# Designing a minibinder against ribosomal protein uL24

The target is large ribosomal subunit protein uL24 from Candida albicans.

Target sequence: MAKISQDVSSSRSKARKAYFTASSVERRVLLSAPLSKELRQQYNVKSLPIRQNDEVLVVRGSKKGSEGKVNSVYRLKFAIQVDKLQKEKSNGASVPINIHPSKVVITKLHLDKDRKALIQRKGGKAE

Starting binder sequence: DEMVLSALRFNARAHFDLPLDEDPDEEVYLTRDQFVDFLINLLADVPDEDTEEMVDDFFEKYKGKELGSLEEWWRFVKSQ

Modelled complex:
Amino acid sequence: MAKISQDVSSSRSKARKAYFTASSVERRVLLSAPLSKELRQQYNVKSLPIRQNDEVLVVRGSKKGSEGKVNSVYRLKFAIQVDKLQKEKSNGASVPINIHPSKVVITKLHLDKDRKALIQRKGGKAE
Amino acid sequence: DEMVLSALRFNARAHFDLPLDEDPDEEVYLTRDQFVDFLINLLADVPDEDTEEMVDDFFEKYKGKELGSLEEWWRFVKSQ
């Protein structure tokens, strides 16, 4: 019976469901950014979750071509704010621009112990 | 979600050294092995075996197609 098959695999199926829920995948995907070609060669890793103090190049959108340091990461909004990237309101005031990590490429990494461990876990070289 | 698909397609293009400044709405098609490679890298906190099994389950639903789209994969994830 199909029920017996489900029961046998229920522990692994439950673990897979925990890793692959829509909200879990969404969060991981939306907060990740690819590394520049230089960084990929240096660290042998292709993408990482974006962090404060990383340096990024905007490759899509109205600010394409802009480069800067990540000042803020808004995990609930899935957005970053990059130093000196602002938009002007109609009254002339400048406000920070929210940029989605899927529009940027990481050009310099901010490294700490946790980040180095993540790089090694992905099969890369932390140094 | 259009945002999730745009992010998936962007990261997949980056993973496979494709141009990143192209239209995010253009679909990306991957073989089974390409899906495993891409998702293991993208979802590094998931055990490789669990990722591979999930990809196998996805391609089983496809009934013998060589390529899967990122949109179809995302729908498969949401249906779980």

All structures and outcomes here are computed predictions, not laboratory measurements.

## Trial 1

Problem: Binder E22 grazes target R60, while binder A44, also in a loop, rests on target K122 and makes a backbone hydrogen bond to R121. What do E22D and A44V do together?

Solution: They are predicted to stabilize the complex slightly, and both enter the working design. D22 has no lasting contact, while V44 packs against target P49, L118 and K122. The branched valine may fill this nonpolar patch better than alanine, though neither replacement is tested alone.

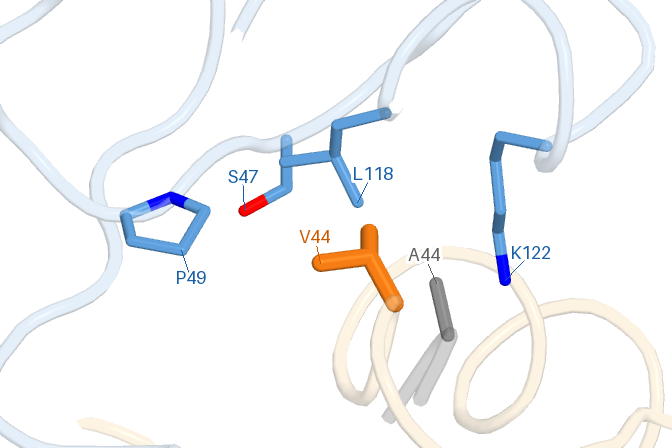
A44V is shown beside target P49, L118 and K122, with the old side chain gray, the new one orange and target residues blue. Dashes in these pictures mark polar contacts in a single prediction; some don't hold up in repeat predictions, and the text doesn't count them.

## Trial 2

Problem: Binder N11 and L42 both brush target V29, S32 and S47, with N11 also reaching A33 and P34. Binder R13 sits near the like-charged target R60. How do N11Y, R13Y and L42T fare?

Solution: The set is predicted to destabilize the complex greatly and is dropped. Y11 hydrogen-bonds to the backbone of target V29 and S32, but Y13 finds no steady partner and T42 only grazes S47. Crowding by tyrosine or loss of leucine's bulk could be responsible.

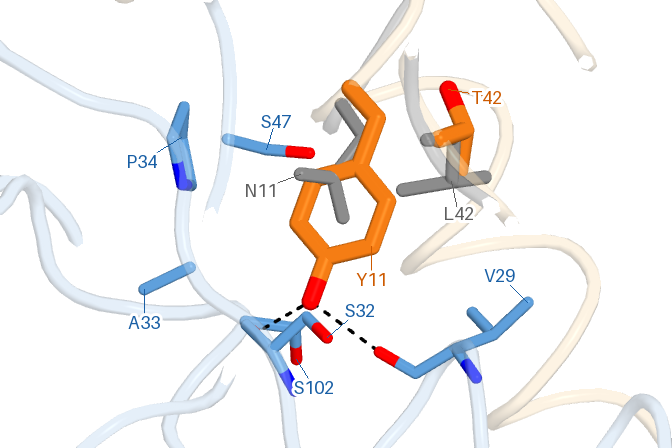
N11Y and L42T are shown with target V29, S32, A33, P34 and S47.

## Trial 3

Problem: D50, in the binder's third helix, lies against target R16 and forms a salt bridge with it. What happens with D50F?

Solution: This replacement is predicted to stabilize the complex and joins the working design. F50 packs against target R12, A15, R16 and Y19. Arginine offers a hydrocarbon stem and a flat face as well as a charge, so the ring's broad packing probably outweighs the lost salt bridge.

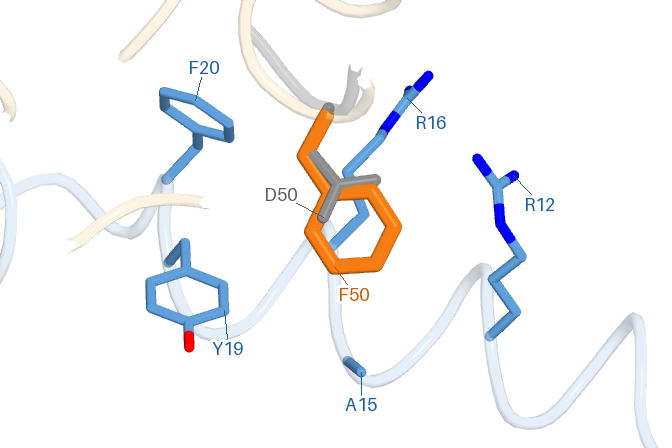
D50F is shown with target R12, A15, R16 and Y19.

## Trial 4

Problem: V4, in the binder's first helix, nestles against target E26 and L30. What follows from V4W?

Solution: It is predicted to destabilize the complex severely, so valine stays. W4 keeps those neighbors and adds target V29, but binder M3 loses target L30 and binder F10 loses target V104. The large indole may disturb how the helix sits.

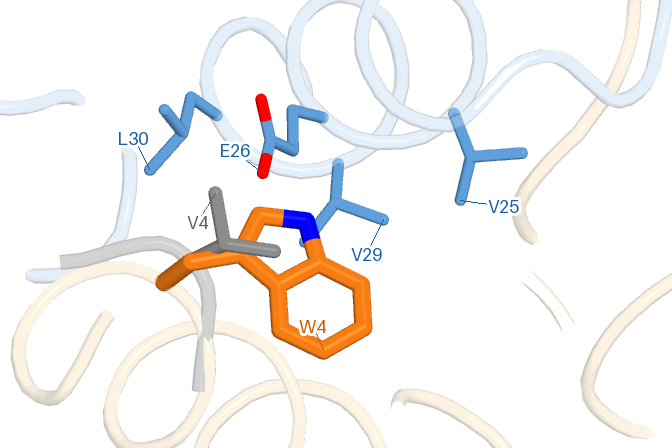
V4W is shown with target E26, V29 and L30.

## Trial 5

Problem: Binder N11 skims the target around S32, binder V28 has no regular target contact, and binder M54 rests on target F20. What should we expect from N11H, V28I and M54E?

Solution: Together they are predicted to destabilize the complex, and none is kept. H11 hydrogen-bonds to the backbone of target V29 and S32, I28 remains out of contact, and E54 keeps F20 while forming a salt bridge with R16. Binder V44, however, loses target P49 and L118, which may offset those gains.

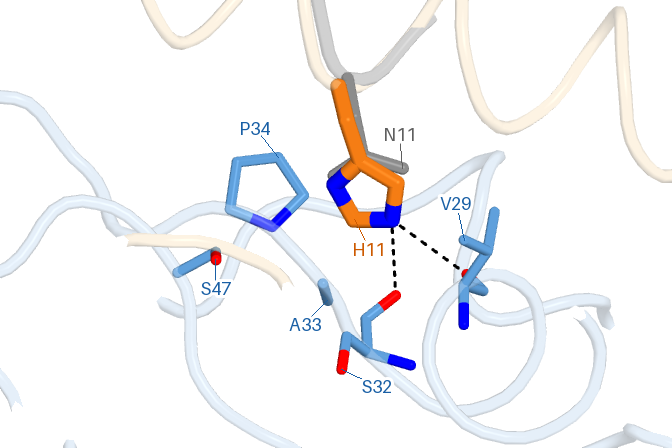
N11H is shown with target V29, S32 and A33.

## Trial 6

Problem: Binder N11 makes only glancing contacts near target S32, and the binder's loop residue P24 just reaches target R60. How does N11H do when paired with P24D?

Solution: The pair is predicted to destabilize the complex and is set aside. H11 again bonds to the target backbone, while D24 merely brushes R60 despite its opposite charge. The binder shifts, with its L43 leaving target R28 and its V44 leaving target P49. This lost packing may account for the decline.

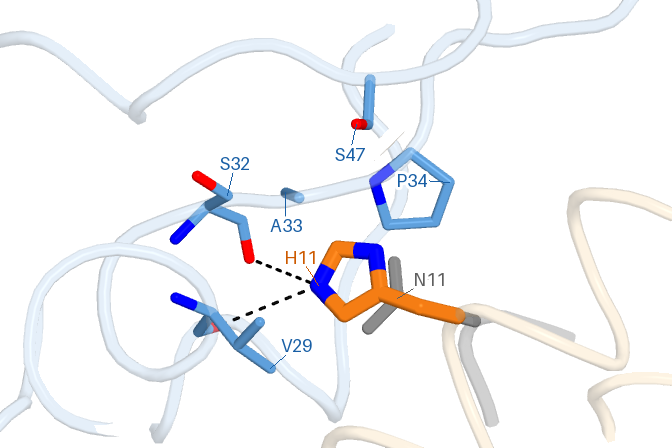
N11H is shown beside target V29, S32, A33 and P34.

## Trial 7

Problem: D57, in the binder's third helix, forms a salt bridge with target R16. What does lengthening it through D57E do?

Solution: Predicted stability is essentially unchanged, and the working design keeps D57. E57 makes the same salt bridge, suggesting that the flexible arginine accommodates either acid.

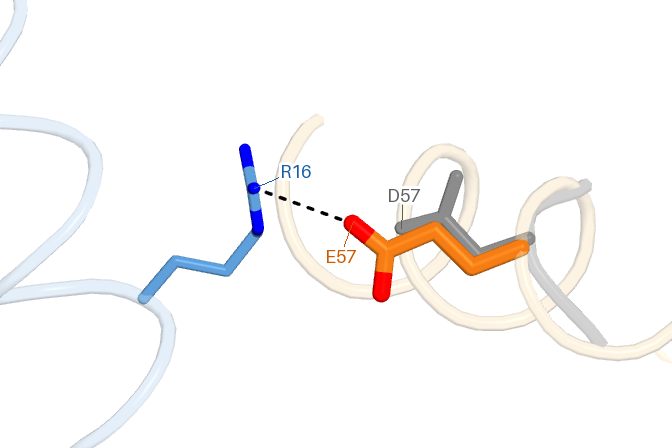
D57E is shown with target R16.

## Trial 8

Problem: Binder M54 touches target F20, and W74 in the binder's fourth helix covers target A22, V25 and E26. What comes of M54E with W74Y?

Solution: These replacements are predicted to destabilize the complex and are discarded. E54 lies against target K17 and F20. Y74 hydrogen-bonds to target E26 but gives up A22 and V25. The polar bond may not repay the lost nonpolar coverage, although M54E could contribute too.

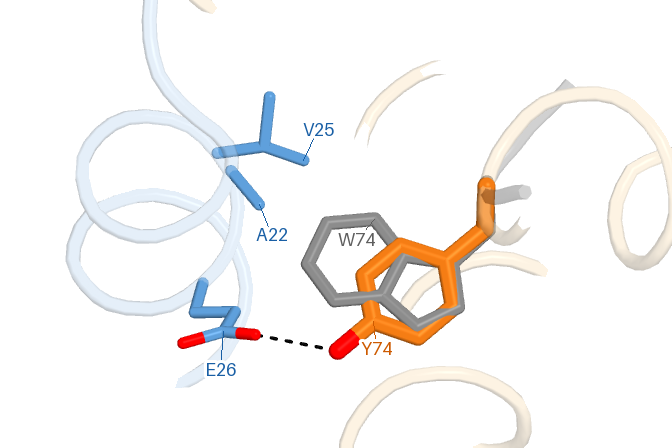
W74Y is shown with target A22, V25 and E26.

## Trial 9

Problem: T51, in the binder's third helix, lightly contacts target F20. How does the more hydrophobic T51I compare?

Solution: Isoleucine is predicted to destabilize the complex, so threonine remains. I51 still only grazes F20, and binder D45 loses its packing and salt bridge with target R28. A disturbed neighboring loop is a possible cause, since the contact at position 51 itself explains little.

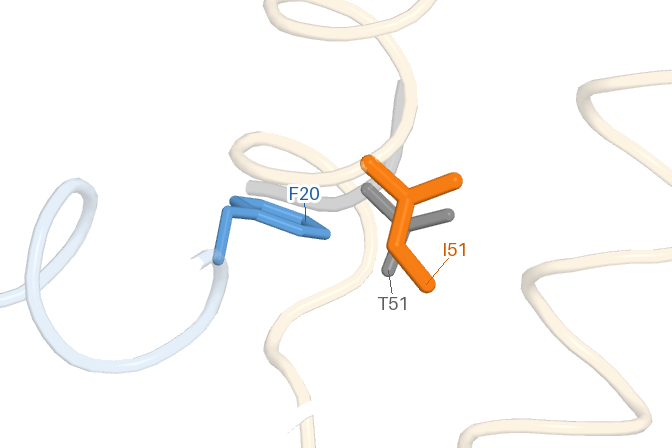
T51I is shown with target F20.

## Trial 10

Problem: Binder D48 forms a salt bridge with target K122, while binder W74 spans target A22, V25 and E26. What is the effect of D48E and W74M?

Solution: The combination is predicted to destabilize the complex, and the working design stands. E48 preserves the salt bridge, but M74 holds only V25, and binder D45 loses target R28. As in trial 8, reduced coverage at position 74 is a plausible, unisolated cause.

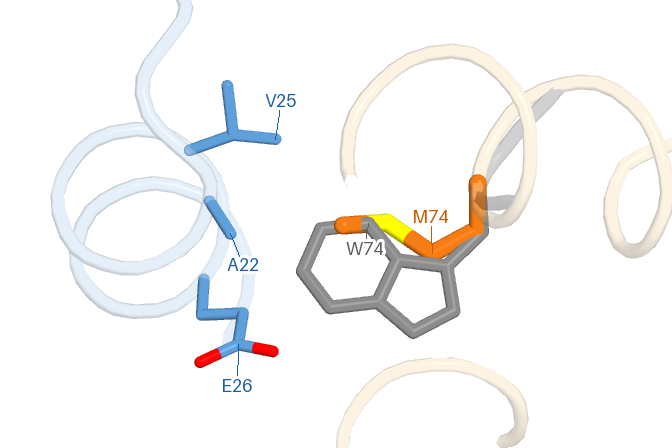
W74M is shown with target A22, V25 and E26.

## Trial 11

Problem: S6, in the binder's first helix, has no steady target partner. Binder N11 skims the region around target S32, and binder M54 meets target F20. Where do S6K, N11H and M54E lead?

Solution: They are predicted to stabilize the complex, and all three are carried forward. H11 hydrogen-bonds to the backbone of target V29 and S32 and packs against S32 and A33. E54 retains target F20, which binder T51 and W73 now also press against, while K6 makes no lasting contact.

Trial 5 included both N11H and M54E with the opposite result. Here V44 keeps its packing, which may matter. Still, the trials differ only at binder positions 6 and 28, so direct contacts do not explain the reversal.

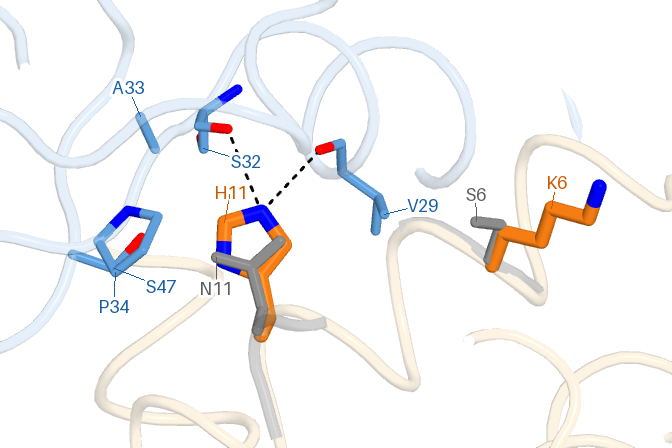
N11H and S6K are shown with target V29, S32 and A33.

## Trial 12

Problem: M3, near the start of the binder's first helix, lies against target L30 and H100. What does M3W bring?

Solution: Tryptophan is predicted to stabilize the complex slightly and enters the working design. W3 keeps H100 but loses L30. Favorable contact between the indole and histidine rings may supply the small advantage.

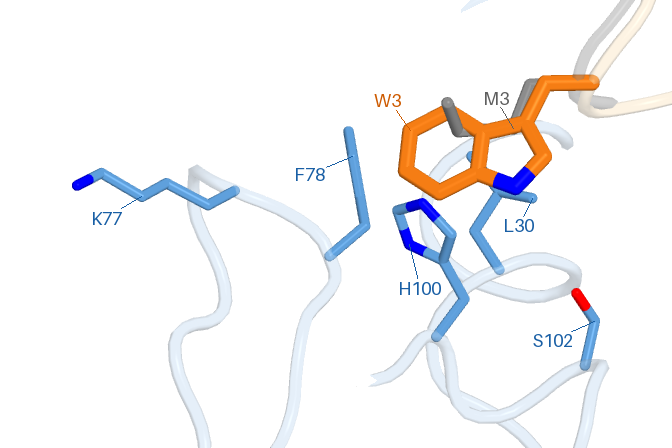
M3W is shown with target L30, F78 and H100.

## Trial 13

Problem: Binder F10 sits among target P34, V59, R60, S102 and K103. Binder D48 pairs with target K122, and binder F50 covers target R12, A15, R16 and Y19. What results from F10M, D48E and F50Y?

Solution: The three are predicted to destabilize the complex greatly and are not retained. The binder shifts, M10 keeps only P34, and E48 trades its salt bridge for faint contact with target K17. Y50 moves onto target Y19, F20 and S24, hydrogen-bonding to T21 and S24. Losing the ring at position 10 may remove an anchor, while tyrosine's hydroxyl may favor another placement, but the effects cannot be separated.

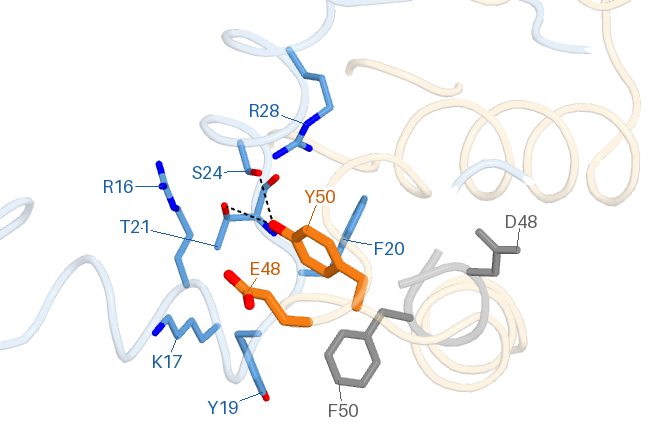
F50Y and D48E are shown with target K17, Y19, F20, T21 and S24.

## Trial 14

Problem: Binder H11 bonds to the backbone of target V29 and S32. In the binder's loops, D17 forms a salt bridge with target R40, and L43 contacts target F20 and R28. How do H11N, D17G and L43F perform?

Solution: They are predicted to destabilize the complex, so the working design is unchanged. N11 makes only light contacts, G17 loses the salt bridge, and F43 leans on target V25 and R28. The missing polar interactions and the altered packing could each contribute.

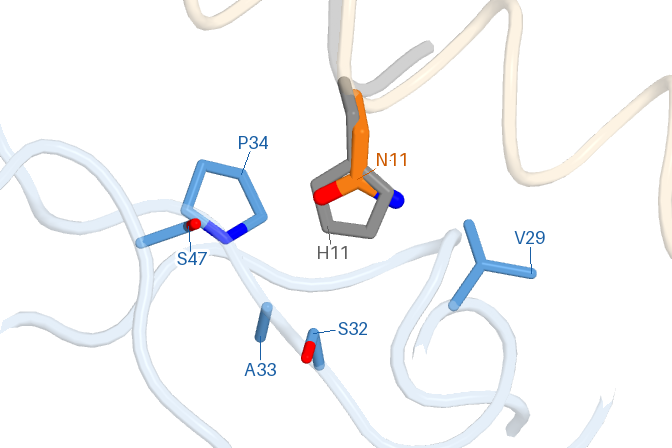
H11N is shown with target V29, S32 and A33.

## Trial 15

Problem: Binder L43 is tucked against target F20 and R28. What does L43F do on its own?

Solution: It is predicted to destabilize the complex, and leucine stays. F43 reaches target F20, S24, V25 and R28, but binder V44 loses target P49 and binder D21 loses its salt bridge with target K64. The rigid ring probably fits at the expense of contacts elsewhere.

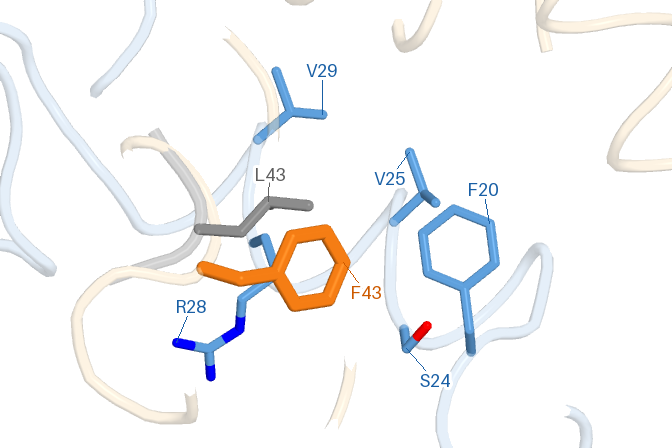
L43F is shown with target F20, S24, V25 and R28.

## The resulting design

The best design carries M3W, S6K, N11H, E22D, A44V, D50F and M54E. Together these are predicted to stabilize the complex greatly relative to the start, with a confidently modelled interface.

Final sequence: DEWVLKALRFHARAHFDLPLDDDPDEEVYLTRDQFVDFLINLLVDVPDEFTEEEVDDFFEKYKGKELGSLEEWWRFVKSQ

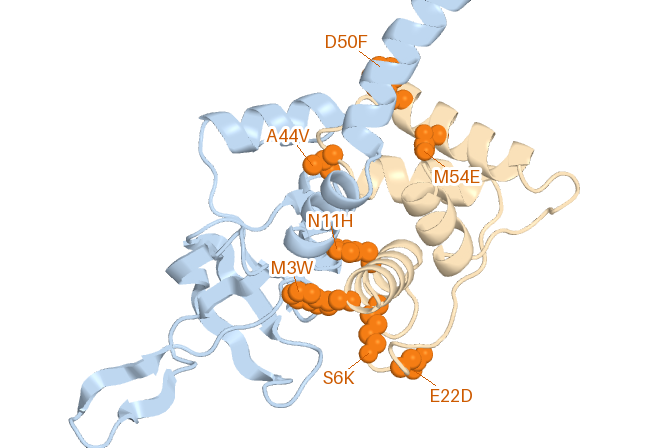
The whole final complex is shown with the target pale blue, the binder pale orange and side chains that differ from the start as orange spheres.

## What this target wants from a binder

The predictions favor nonpolar side chains sized to their sites. Single replacements support phenylalanine at binder position 50, against target R12, A15, R16 and Y19, and more modestly tryptophan at position 3, against target H100. Combined replacements give less direct support to binder F10 near target P34 and V59, binder V44 near target P49 and L118, and binder W74 over target A22 and V25.

Around this packing, the favored design matches target bases with binder acids: D17 meets R40, D21 meets K64, D45 meets R28, D48 meets K122, and the third helix's acids meet R12 and R16. Either acid serves at position 57. Binder H11 supplies hydrogen bonds to the target backbone, though designs containing it fare differently depending on their other replacements.

The predictions discourage tryptophan at binder position 4, phenylalanine at 43 and isoleucine at 51. In each case, the bulkier side chain comes with lost contacts elsewhere along the interface.